User: How can a small helical binder grip a surface that mixes nonpolar side chains with charged ones, which are costly to strip of water? The target is a bacterial PTS EIIA type-2 domain-containing protein.

Target sequence: MLLSSVLSPTSILLPIKSEERDSVIRELLEVMQFDSEEISREKIYSAILEREAVSSTGIGEGVAIPHAKCDIQEEMVIAFGITEKPVDFHAMDGKPVRIVFLLLSRKNAAGPHIRMLANIARLMRNDRFAKKILLCKTRGEVLHLITEEESEETK

Starting minibinder, 69 residues: SPDTAGARIRRALLEEIKAELPEFTDDERRELRRRARAVLAADRRGDHREGARLFTELADYFAELQERR

The two are predicted to dock like this:
């Protein structure tokens, strides 16, 4: 499952204006589109924060991937954003974060959930790609860059 | 460094897989643990290319187990 096939343009924030971790997560959650008739967005927000409290999802090199499994109808939904200012996510390498992916998955989709987290982490290990994505000014540029990077990896 | 960052990411994702272990059979859990230990051992000795390769294989095996359910 490709990141570019799951990420909707309407779920891309440039910039994320919030300056604190929990507010960044809430701002991203507010733009995500999903069916949550069985669970409120506030409960989803709490689940993400509970997961973050277990261990930081700030994976290093300025990237965080806050995530949760929850009672949504979709297998998986993703929001992406770049913060206006560096944000403290208590990242594993002690560095502030500017690139944030928010990942929600249906509870019975643990396999796809783990594979997507691994895919995002792998893409972001490429320093050239990470530097390019920080320079994106439009949603279209973000999607194009992700699509291009994923195409090169499958060739 | 990107290699060290990669090892940290794999360790974190192994914890995500570990949380799902109760849903599997004893044999499946044993095999998942064996693969997870191999990833950690490769990364601990600095062989991060091997750690990444083994993690990819583990993630594929895990996904196959999920599809059987």
């Amino acid at each position: 499952m490709l990141l570019s096939s799951v990420l909707s343009p309407t779920s891309i924030l440039l910039p994320i204006k919030s300056e604190e971790r929990d507010s960044v997560i809430r701002e991203l959650l507010e733009v995500m589109q999903f069916d949550s008739e069985e669970i409120s967005r506030e409960k989803i927000y709490s689940a993400i924060l509970e997961r973050e409290a277990v261990s930081s999802t700030g994976i290093g090199e300025g990237v965080a991937i806050p995530h949760a499994k929850c009672d949504i109808q979709e297998e998986m939904v993703i929001a992406f954003g770049i913060t206006e200012k560096p944000v403290d996510f208590h990242a594993m390498d002690g560095k502030p974060v500017r690139i944030v992916f928010l990942l929600l998955s249906r509870k019975n989709a643990a396999g796809p959930h783990i594979r997507m987290l691994a895919n995002i982490a792998r893409l972001m290990r490429n320093d050239r790609f990470a530097k390019k994505i920080l320079l994106c000014k439009t949603r279209g540029e973000v999607l194009h860059l992700i699509t291009e990077e994923e195409s090169e990896e499958t060739k | 460094s990107p290699d060290t960052a990669g090892a940290r990411i794999r360790r974190a994702l192994l914890e995500e897989i570990k949380a799902e272990l109760p849903e599997f059979t004893d044999d499946e859990r044993r095999e998942l643990r064996r693969r997870a230990r191999a990833v950690l051992a490769a990364d601990r000795r600095g062989d991060h290319r091997e750690g990444a390769r083994l993690f990819t294989e583990l993630a594929d095996y895990f996904a196959e187990l999920q599809e059987r359910r």

Reply: It has to repay that cost with complementary shape and chemistry. All structures and outcomes here are predictions from modeled interfaces, not measurements. The starting design has no reliably predicted placement on the target.

User: What does R8V+F62Y+Q66L do to the binder?

Reply: It ranks lower than the start, which is the running best. Helix 1 loses a charge, while helix 3 gains a hydroxyl and trades an amide for leucine. Placement remains uncertain, so contacts cannot explain the drop.

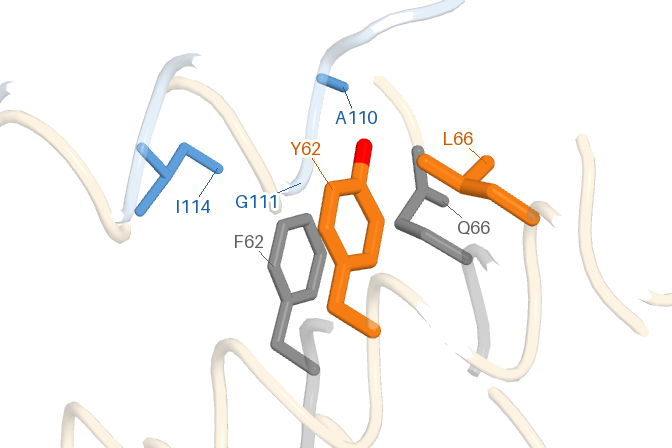
F62Y and Q66L near target A110, G111 and I114, with old side chains gray, new ones orange and target residues blue. Each close-up shows one of several predicted models, with close polar atoms joined by dashes; the discussion ignores those that don't recur across predictions.

User: And S1Y+R10D+E16R+A59W?

Reply: This also ranks lower. It reverses two charges in helix 1 and adds aromatics at the N-terminus and in helix 3, without settling the binder on the target.

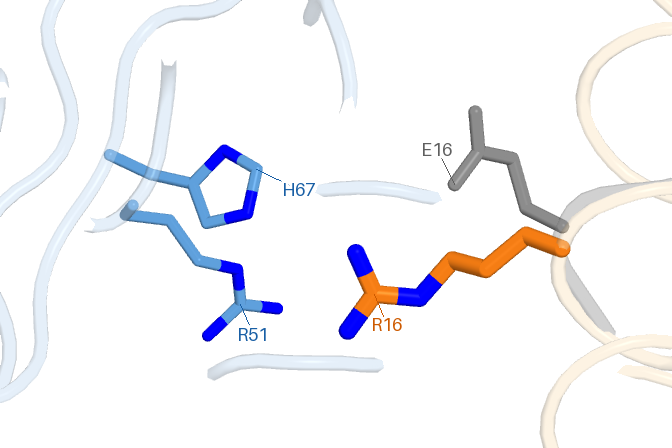
E16R near target R51 and H67, with the old binder laid onto the new pose.

User: What about P2K+G6K+L13F+E20Q?

Reply: The set is expected to reduce affinity. Helix 1 and the preceding loop become more positive and bulkier, but there are no trustworthy contacts to interpret.

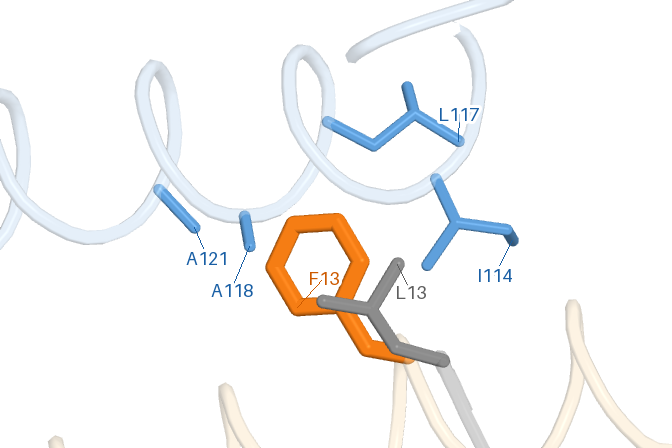
L13F near target I114, L117, A118 and A121.

User: How does L13F+E16R+E20A fare?

Reply: It ranks below the start. Helix 1 gives up two acidic side chains and gains a ring and a positive charge. With placement unresolved, the cause is unclear.

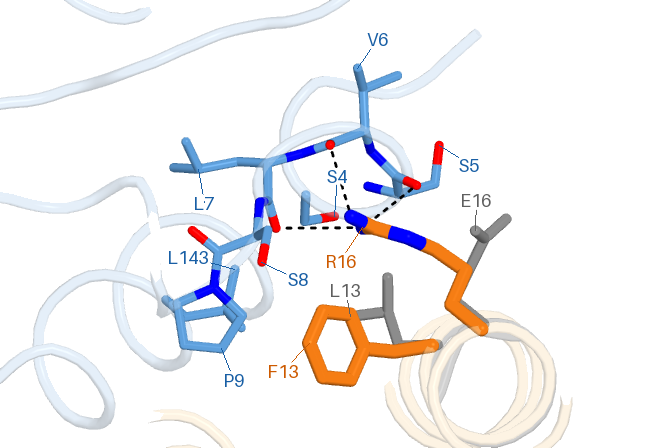
E16R and L13F with target S4 through P9 and L143, the old binder overlaid on the new pose.

User: And E16S alone?

Reply: That ranks lower too. Glutamate's charge or reach may be useful in helix 1, though neither version docks convincingly enough to show how.

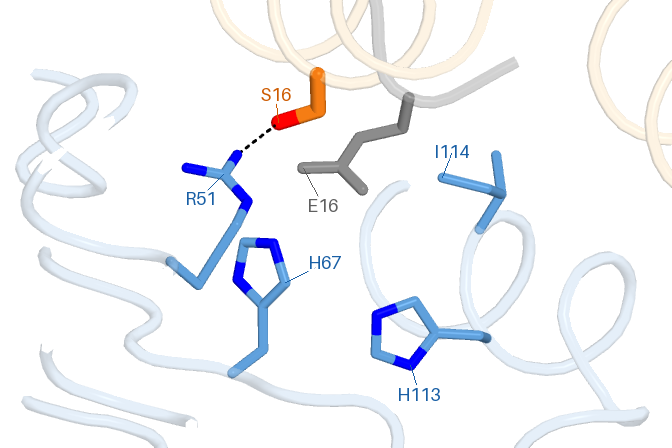
E16S near target R51, H67, H113 and I114.

User: What does E20D do?

Reply: The ranking is about unchanged. This helix 1 side chain keeps its charge and loses a methylene, and docking stays ambiguous.

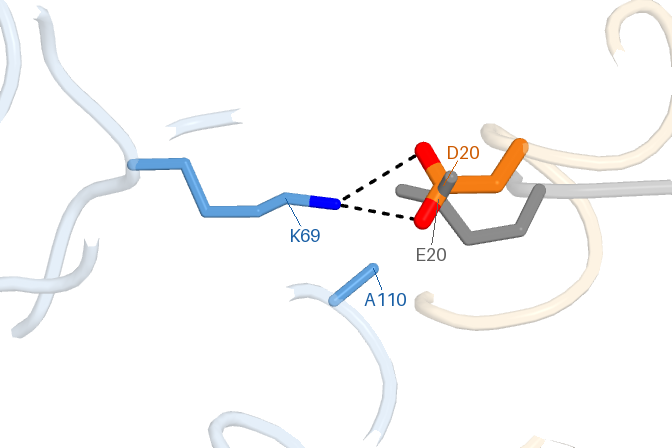
E20D near target K69 and A110.

User: How about I9D+I17F+F62R+E67D?

Reply: This variant is expected to reduce affinity. Charges replace nonpolar side chains in helices 1 and 3, which could disturb packing, but no dependable geometry supports that guess.

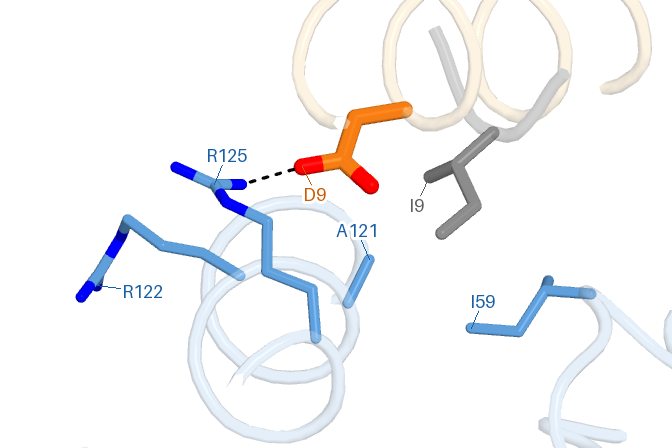
I9D near target I59, A121, R122 and R125.

User: And S1Y by itself?

Reply: It ranks about level with the start. An aromatic ring on the N-terminal loop leaves the binder's position undefined.

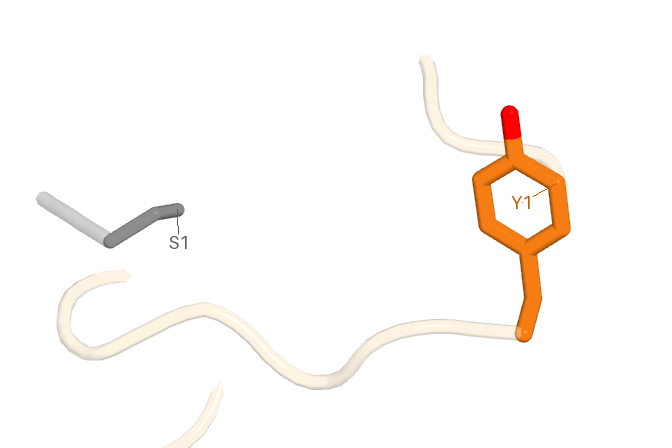
S1Y with the old binder overlaid on the new pose and no target residue close enough to draw.

User: What happens with A59N?

Reply: The rank hardly moves. The binder now has a discernible placement, but the new amide in helix 3 only grazes target I114 and R115.

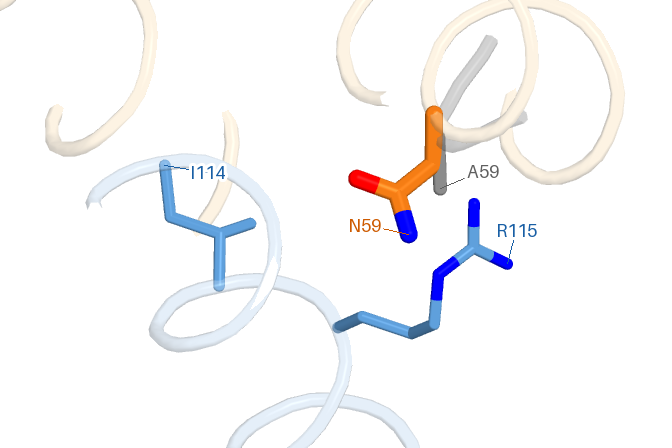
A59N near target I114 and R115.

User: And E20A+P22I+T25D+A52D?

Reply: It ranks about the same, so the start remains the running best. Binder A20 and I22 in helix 1 and D25 in the following loop make no consistent target contact. D52 in helix 3 merely brushes target R125.

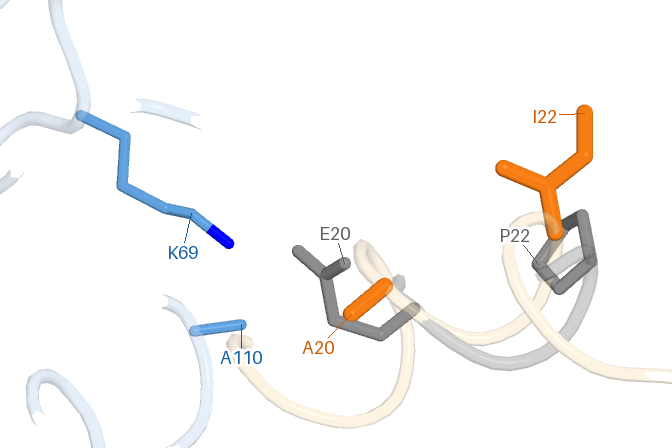
E20A and P22I with target K69 and A110.

User: What does I9F do?

Reply: It ranks far higher and becomes the running best. Where the isoleucine version had no settled placement, F9 in helix 1 nestles against target I59, I65, M92 and A121. The larger, flat ring plausibly fills this nonpolar hollow better than branched isoleucine, anchoring the helix. As the only substitution, it earns the credit.

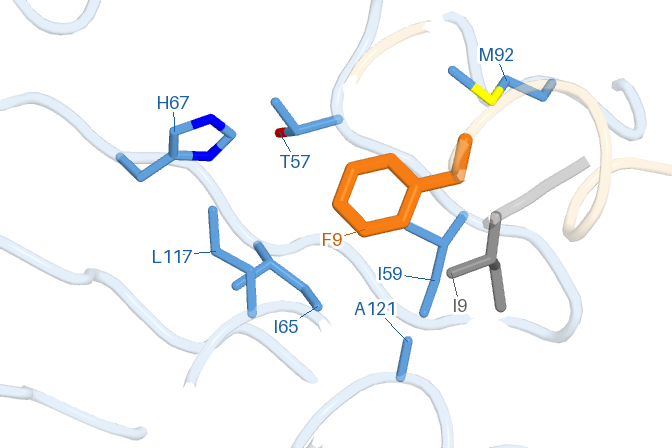
I9F among target T57, I59, I65, H67, M92, L117 and A121.

User: On that background, what about A52M+D60N+Q66M?

Reply: These helix 3 substitutions are expected to enhance affinity, and all carry forward. Binder A52 had no steady partner, whereas M52 lies against target A118, A121, R122 and R125. Flexible methionine suits alanine methyl groups and the hydrocarbon stems of arginines. Binder N60 hydrogen-bonds to target R115, replacing D60's salt bridge. Binder M66 keeps contact with target G111 but loses Q66's packing on A110 and its hydrogen bonds to both residues' backbones.

Elsewhere, binder A5, F9 and A63 gain packing on target I59, H67 and R115, respectively. Target M92 loses a backbone hydrogen bond from binder R8 and packing from F9, and binder E16 stops packing on target R51. Burial of M52 may outweigh the losses, but its share of the gain is not isolated.

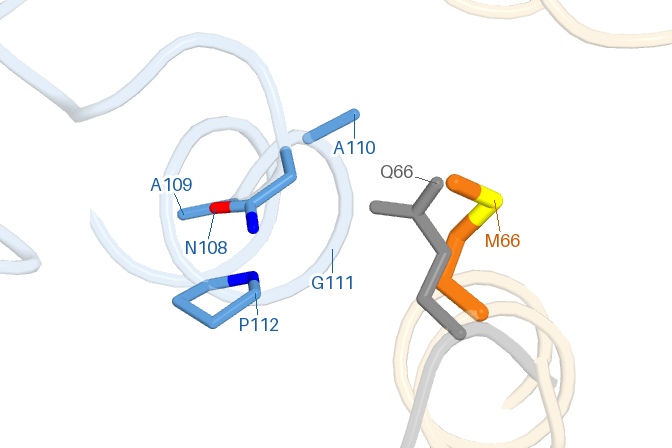
Q66M near target N108, A109, A110, G111 and P112.

User: How does A19E+E23K+D27A+E64D compare?

Reply: It ranks higher and is the new running best. In helix 1, position 19 goes from no consistent contact to skimming target K69. Binder positions 23 and 27, in helices 1 and 2, still lack partners, and position 64 in helix 3 remains marginal against target R115. Binder D3 gains packing on target M92, but these contacts do little to explain the improvement.

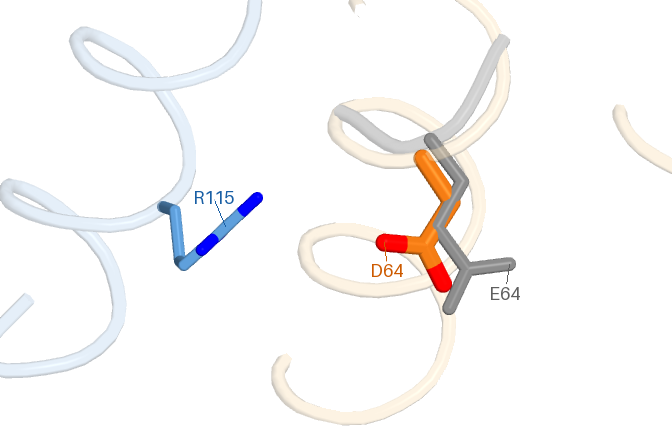
E64D near target R115.

User: What about M52D?

Reply: Aspartate ranks lower, so methionine stays. Binder D52 forms a salt bridge with target R125 but gives up packing across A118, A121, R122 and R125. Binder A5, T56 and A63 also lose packing on target M92, R122 and R115, respectively, while binder F55 gains it on target I114. The ion pair apparently cannot repay the lost nonpolar burial.

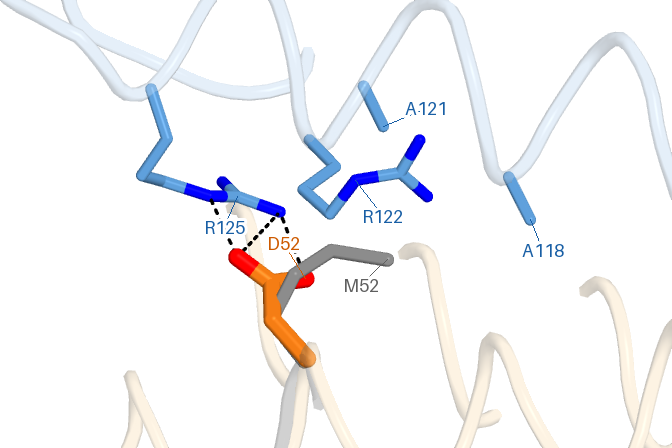
M52D near target A118, A121, R122 and R125.

User: And A12S+L13Q+E16D?

Reply: This helix 1 set is expected to reduce affinity and is not kept. Binder S12 hydrogen-bonds to target R51, which alanine only brushed. However, L13's packing on target I114 and L117 fades to glancing contacts with polar glutamine. The shorter D16 keeps the salt bridge to target R51 but loses the hydrogen bond to H67. Binder E20 loses its salt bridge to target K69, though F9 gains packing on target L117. The combined losses probably outweigh the gains.

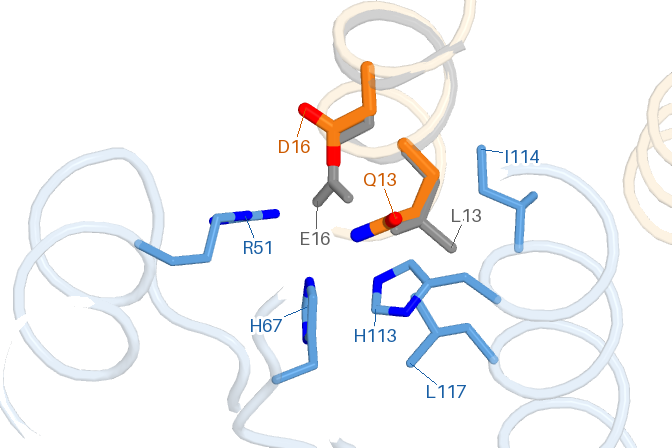
L13Q and E16D near target R51, H67, H113, I114 and L117.

User: What does D3E+A59H+F62M do?

Reply: It ranks far lower, and the binder no longer docks reliably. In the running best, loop residue D3 rests on target M92. From helix 3, A59 meets target I114, and F62 covers target A110, G111 and I114. Histidine may crowd a tight spot, and methionine lacks the ring's broad face, but no single substitution can be blamed.

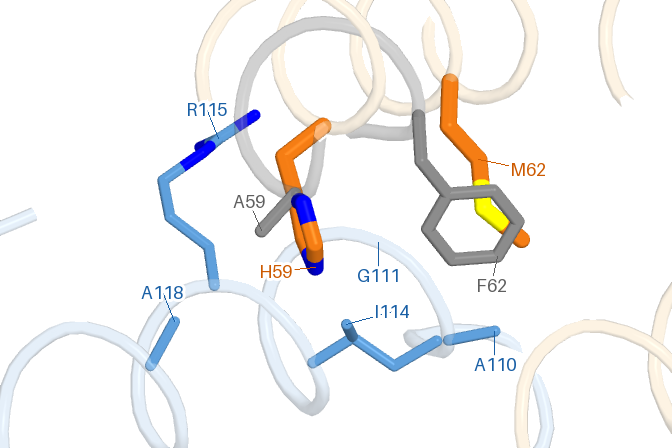
A59H and F62M near target A110, G111, I114, R115 and A118.

User: Which design is best overall?

Reply: The one carrying I9F+A19E+E23K+D27A+A52M+D60N+E64D+Q66M. It ranks far higher than the start and has a confidently predicted interface.

Final sequence: SPDTAGARFRRALLEEIKEELPKFTDAERRELRRRARAVLAADRRGDHREGMRLFTELANYFADLMERR

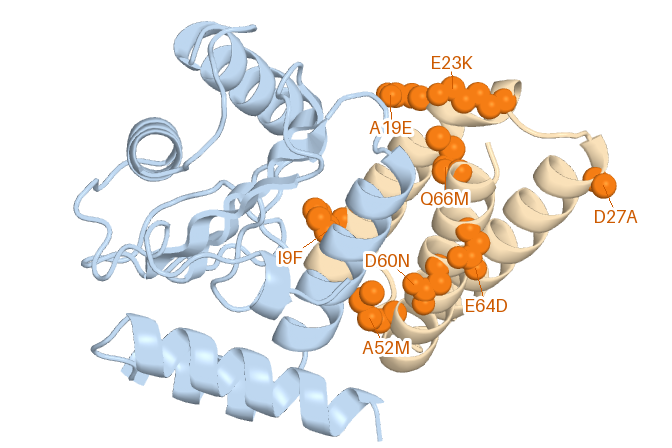
The final complex, with the target pale blue, the binder pale orange and side chains that differ from the start as orange spheres.

User: What does this target want from a binder?

Reply: The predictions favor nonpolar packing from helices 1 and 3, bordered by charge pairs. The clearest preferences are phenylalanine at binder position 9, against target T57, I59, I65, H67 and A121, and methionine over aspartate at 52, along the target helix bearing A118 and R125.

Other preferences rest mainly on modeled contacts and grouped substitutions. Nonpolar binder L13, I17, A59 and F62 surround target I114, and binder G6 makes a backbone-to-backbone hydrogen bond with target I59. Glutamates at binder 16 and 20 pair with target R51 and K69, with E16 long enough to reach target H67 too.

The predictions disfavor trading nonpolar packing for polar groups, even when a salt bridge results. They also caution against shortening E16, or enlarging A59 while removing the ring at F62.